# Shaping a minibinder against ApaG

Our target is the protein ApaG from Shewanella denitrificans.

Target sequence: MSFPIDSIKIKVESHFLAQQSSLLEGKYVFSYTVTIVNLSDINVTLKSRHWIITDANGAESQVKGPGVVGETPTIAPNNAYQYTSGTVFETPVGFMHGRYTMESGLGETFEASIPSFRLAMPGVMQ

Starting binder: MKEVERAFSLAEVYLRYYSEKLKDLRRQGKYPGGVKAAQEVLKLAREKAKILKKMLRKGKVSEKGDKRARELEKEIQKVISEYFV

The predicted pose of the binder on its target:
Amino acid sequence: MSFPIDSIKIKVESHFLAQQSSLLEGKYVFSYTVTIVNLSDINVTLKSRHWIITDANGAESQVKGPGVVGETPTIAPNNAYQYTSGTVFETPVGFMHGRYTMESGLGETFEASIPSFRLAMPGVMQ
Amino acid sequence: MKEVERAFSLAEVYLRYYSEKLKDLRRQGKYPGGVKAAQEVLKLAREKAKILKKMLRKGKVSEKGDKRARELEKEIQKVISEYFV
């Protein structure tokens, strides 16, 4: 019996942080809030994250690390976990996507995909 | 010197962002690792900014200062990669 990966729902909301940015020097700061919902009937634990980050010039970078903000949360059935993080772009538009490595309460390791989302300074054309 | 200006600007961004992040993590009261990590970024970013500001004031690149600023950026990125992106 494999864990039903589709029972993990992930949504991301991003915001441009104008006051932390330095537009003259080409530094565009964004926050993003990730919401992870466990619709299964088994606990799941977030173990690590892997981000793929692309700026408007097509430059790609990756970030891998344990947990999120120093935590490896366990998400109970029908519950959610939410955290906010941030990143600095050298362009006013960029994209992020990735995956979480998760472990079910029965010991199965699986990956949950993080849907691609756009980070953009207000007023930038798509 | 444009590279020094860009590096200084990035250090200032770290100072602005992680000062607010530290306050927020403390307010939430459930991220002790994140609090310690934010404090470390601020410490490193303050040192990086100080070194780079000296170069900007003098109008020339110090080889020793440039090397230290790059080392500090690597240390900052290591903490950010582990905790904050």

Every structure and binding outcome here comes from computational prediction rather than measurement.

## The C-terminal tip and the first loop

We begin with Val85Ile, at the binder's very end, and this candidate is expected to be a slightly stronger binder. Like valine, isoleucine rests against target Val63 and hydrogen-bonds through its backbone to target Arg49. Next door, binder Phe84 gains a backbone-to-backbone hydrogen bond with target Gly86, so the extra carbon may seat the tip more snugly. This becomes the parent, the design we build on and compare against.

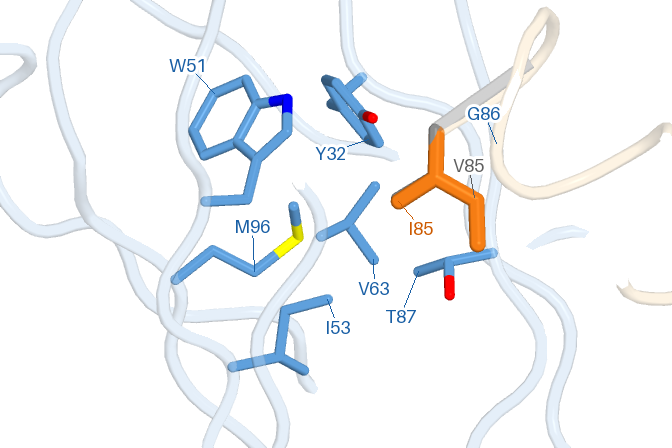
Val85Ile, with the old side chain gray, the new one orange, and target residues including Trp51, Val63 and Gly86 blue. In every panel, a dashed line is a polar contact in that particular model; the text follows the consensus of the predictions, so the two can differ.

Next, Lys30Leu, in the loop after helix 1, gives what we expect to be a much weaker binder. Either side chain only grazes target Glu71. However, binder Tyr31 loses its packing against target Val69 and Glu71, and binder Arg16 loses its hydrogen bond to the backbone of target Ser21. Perhaps a greasy residue here rearranges the loop. We keep the parent.

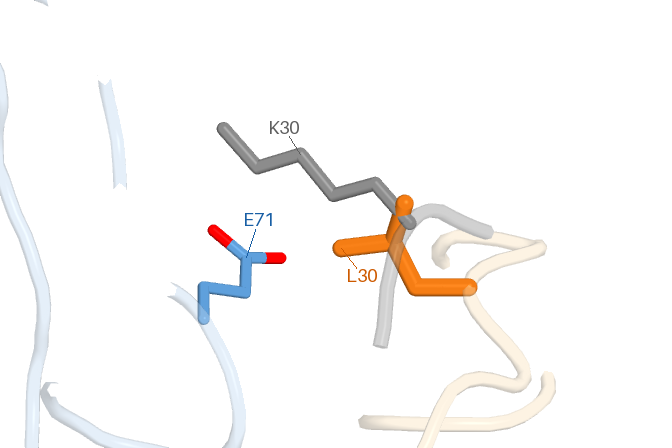
Lys30Leu beside target Glu71.

## The helices and their target-facing side chains

With Glu5Arg/Ser19Thr/Glu20Gln/Ser81Lys, we expect a stronger binder. On helix 1, Glu5 sits uncomfortably near the negative charge of target Glu25, whereas arginine packs against that residue, and binder Arg6 gains a hydrogen bond to its backbone. On helix 3, Lys81 keeps the backbone bond to target Arg49 and adds packing against target Val63. Binder positions 19 and 20 make little or no contact. Charge relief and added packing are plausible causes, but we cannot separate them. All four mutations carry forward.

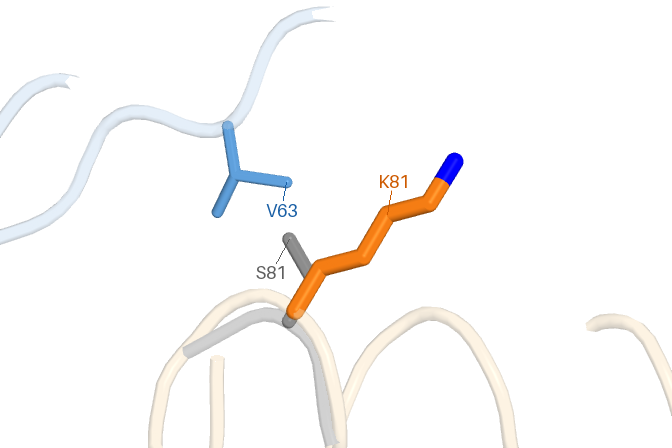
Ser81Lys with target Val63.

Arg16Tyr/Tyr31Lys/Tyr83Val/Ile85Glu is expected to be a far weaker binder, and we set it aside. Its placement is unreliable, so we reason from the parent. There, Arg16 hydrogen-bonds to the backbone of target Gln19, Gln20 and Ser21, Tyr31 hydrogen-bonds to target Tyr81, and Tyr83 and Ile85 lie against target Gly70 and Val63, respectively. Changing all four probably disturbs several footholds at once.

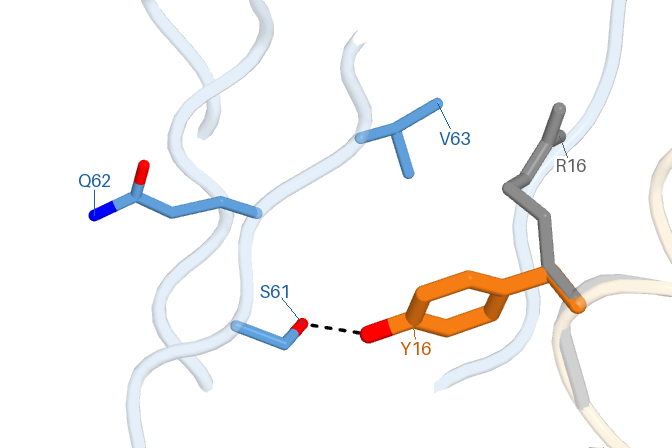
Arg16Tyr, with the old binder overlaid on the new pose, near target Ser61, Gln62 and Val63.

What about Gly33Lys, early in helix 2? Expected binding is about the same. Glycine barely reaches target Glu71, while lysine lies against target Gly70. Elsewhere, binder Arg5 gains a salt bridge to target Glu25, while binder Arg6 loses both its bond to that residue's backbone and its unfavorable closeness to target Lys27. These shifts may cancel, and the parent stays.

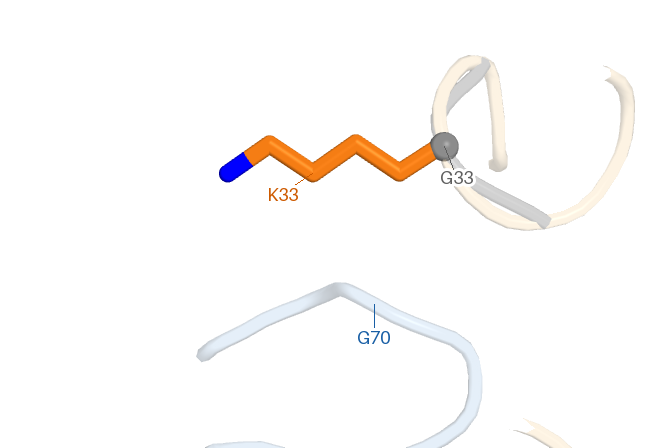
Gly33Lys next to target Gly70.

For Pro32Asn/Lys81Tyr/Glu82Asp, the expectation is a much weaker binder, so we leave it behind. No dependable pose emerges. In the parent, Pro32 only brushes target Glu71, while the backbones of Lys81 and Glu82 both bond to target Arg49. Losing proline's rigidity or reshaping the end of helix 3 could be responsible.

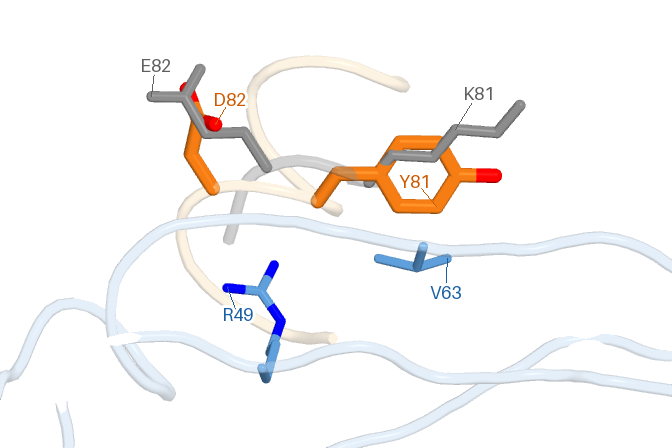
Lys81Tyr/Glu82Asp with target Arg49 and Val63.

Val13Tyr/Gln20Tyr/Ile85Thr is also expected to be a far weaker binder, and cannot be placed with confidence. In the parent, which we retain, Val13 fits against target Lys27 and Val29, and binder Gln20 hardly touches the target. Tyrosine may be too bulky at position 13, and threonine brings a hydroxyl to a tip that otherwise meets hydrophobic target Val63.

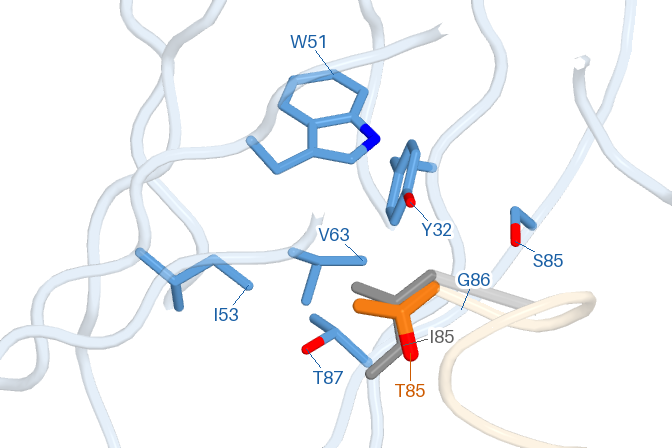
Ile85Thr among target residues including Trp51, Ile53 and Val63.

From Ser9Ala/Gly33Lys/Ser62Asp we expect a slightly stronger binder. Ala9 gives up serine's hydrogen bond to target Ser22 but stays against target Glu25. Lys33 again meets target Gly70, and binder loop position 62 has no lasting contact. Since Gly33Lys alone changes little, the other mutations may contribute, perhaps through alanine's preference for helices. This is our new parent.

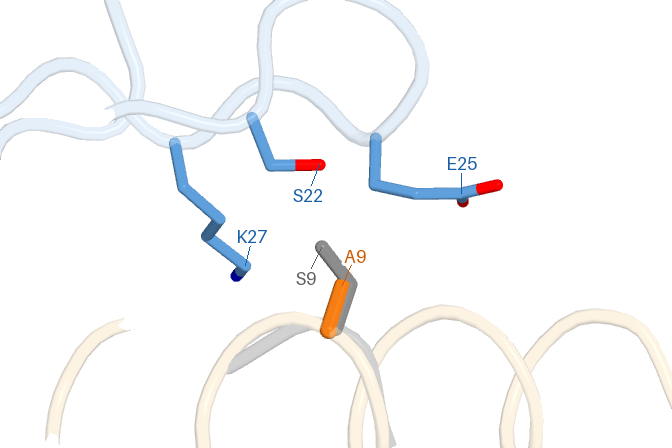
Ser9Ala with target Ser22, Glu25 and Lys27.

## Along helices 2 and 3

Now take Lys33His/Glu82Gln/Ile85Gln, which is expected to be a much weaker binder. Its pose is uncertain, but in the parent these positions meet target Gly70, Arg49 and Val63. Again a polar residue replaces the hydrophobic tip, a reasonable suspect, though the accompanying mutations prevent a verdict. None carries forward.

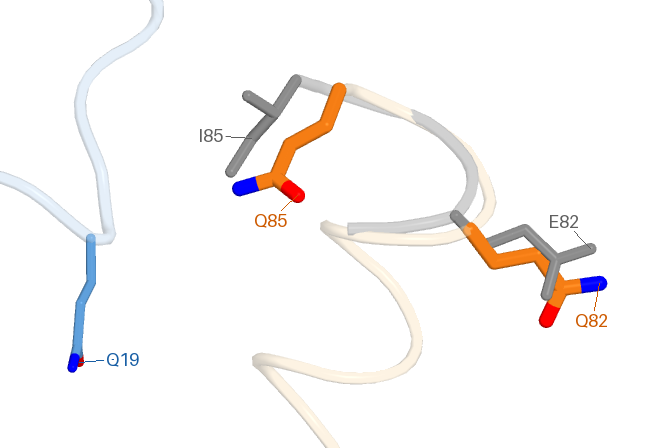
Glu82Gln/Ile85Gln near target Gln19, with the old binder superimposed on the new pose.

Gln39Glu, in helix 2, leaves expected binding essentially unchanged. Neither side chain holds a contact with the target. Binder Arg6 and Tyr17 lose packing against target Glu25 and Gln20, respectively, apparently at little cost. We stay with the parent.

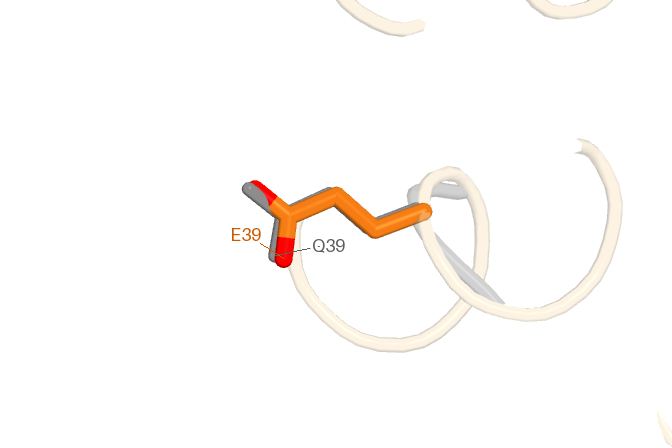
Gln39Glu, with no target residue close enough to draw.

Val79Ile, in helix 3, is expected to make a slightly stronger binder. Neither residue steadily touches the target, so the contacts do not explain this. The larger side chain might improve packing within the binder. Ile79 joins the parent.

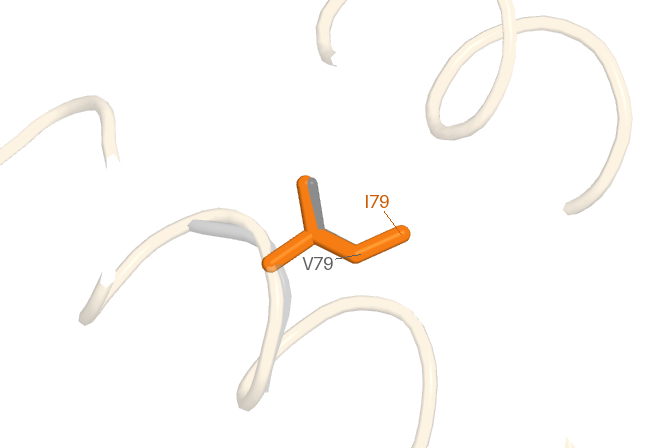
Val79Ile, with no target residue within drawing range.

## Helix 1 and the target strand around Thr84

Tyr14His/Lys21His/Val61Ile is expected to bind about as well as the parent. Lys21 hydrogen-bonds to the backbone of target Thr84, which histidine only skims, and binder positions 14 and 61 make no steady contact. Binder Val13 shifts from target Val29 to Lys27, and binder Phe84 loses its bond to target Gly86. These changes seem tolerated, but we do not adopt them.

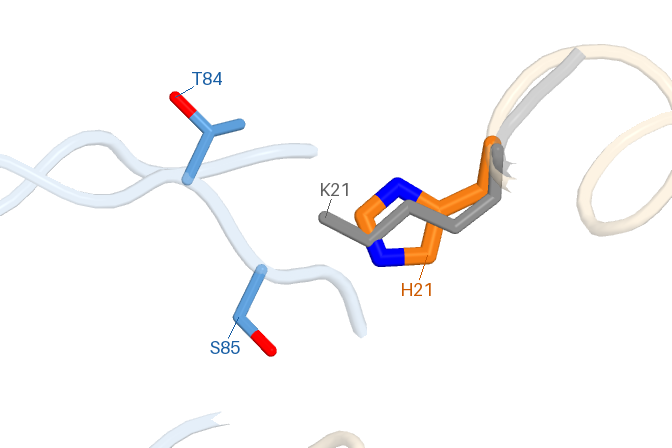
Lys21His beside target Thr84 and Ser85.

With Val13His/Tyr17Ser/Phe84Glu/Ile85Gln, we expect a far weaker binder, and the parent stands. There is no trustworthy pose to inspect. The original side chains cover hydrophobic target residues: Val13 meets Val29, Tyr17 meets Leu17, Phe84 meets Val69, and Ile85 meets Val63. More polar replacements probably strip away much of that packing.

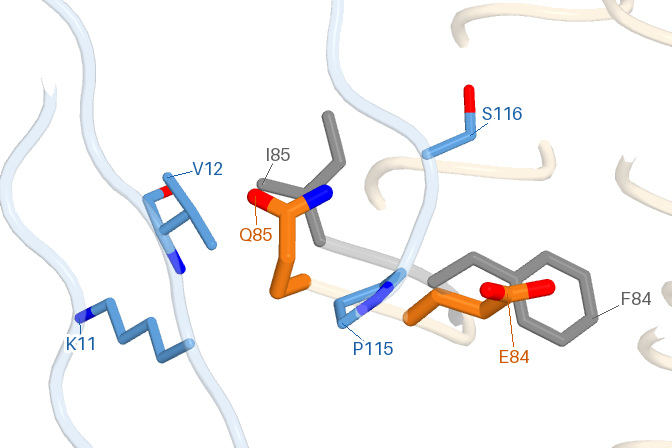
Phe84Glu/Ile85Gln, with the old binder laid over the new pose, near target Lys11, Val12, Pro115 and Ser116.

Ala7Arg/Leu15Glu/Lys21Ala, all in helix 1, is expected to be a much weaker binder. Ala21 drops the bond to target Thr84, binder Arg5 loses its salt bridge to target Glu25, and binder Leu25 leaves target Val69, although binder Tyr17 gains packing against target Val29 and Gly86. Positions 7 and 15 have no stable target contact, so their new charges may instead unsettle the binder's fold. We discard this candidate.

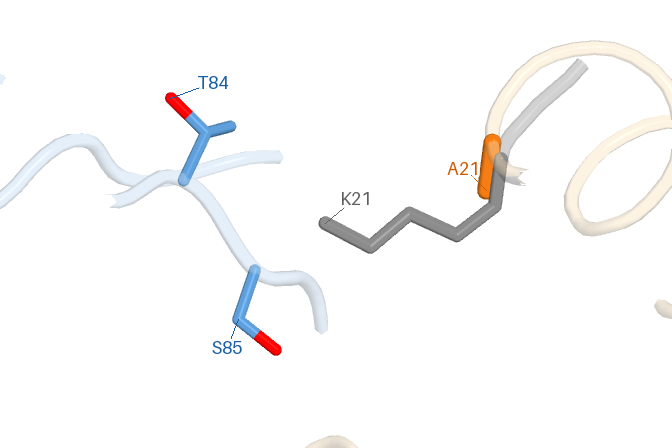
Lys21Ala with target Thr84 and Ser85.

On its own, Lys21His is expected to be neither a stronger nor a weaker binder. The bond to target Thr84 disappears again, as does that between binder Phe84 and target Gly86, while binder Tyr17 replaces Val13 against target Val29. Lysine's hydrogen bond therefore looks dispensable, at least with histidine in its place. The parent keeps Lys21.

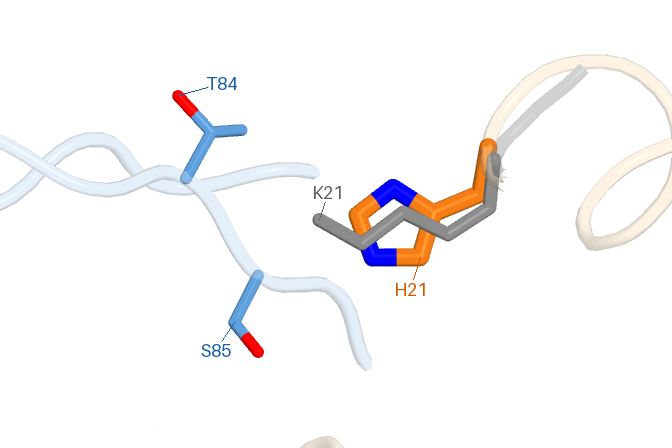
The single mutation Lys21His near target Thr84 and Ser85.

## The whole interface

Our best candidate is the parent established by Val79Ile, carrying Glu5Arg/Ser9Ala/Ser19Thr/Glu20Gln/Gly33Lys/Ser62Asp/Val79Ile/Ser81Lys/Val85Ile. It is expected to be a far stronger binder than the starting design, and its interface is predicted with confidence.

Final binder: MKEVRRAFALAEVYLRYYTQKLKDLRRQGKYPKGVKAAQEVLKLAREKAKILKKMLRKGKVDEKGDKRARELEKEIQKIIKEYFI

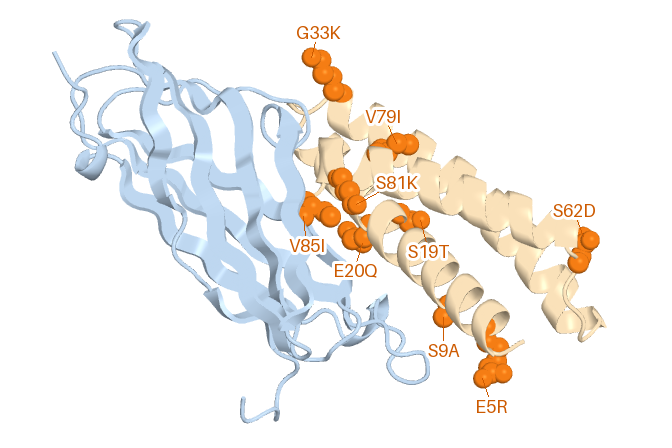
The final complex, with the target pale blue, the binder pale orange, and side chains that differ from the start as orange spheres.

So what does ApaG want from a binder? The predictions favor a hydrophobic tip, with Phe84 against target Val69 and Ile85 against target Val63, while the backbone of binder residues 81 to 85 bonds to target Arg49, Val69 and Gly86. On helix 1, they favor a positive residue at position 5 facing target Glu25, compact side chains at 9 and 13, arginine at 16 to reach the target's backbone, and an aromatic residue at 17. Binder Leu25 and Tyr31 complete the packing around target Val69.

The predictions argue against leucine at binder position 30, polar replacements at 84 and 85, bulky residues at 13, and charges at 7 and 15. Only the first of those warnings rests on an isolated mutation; the others are inferences from combinations.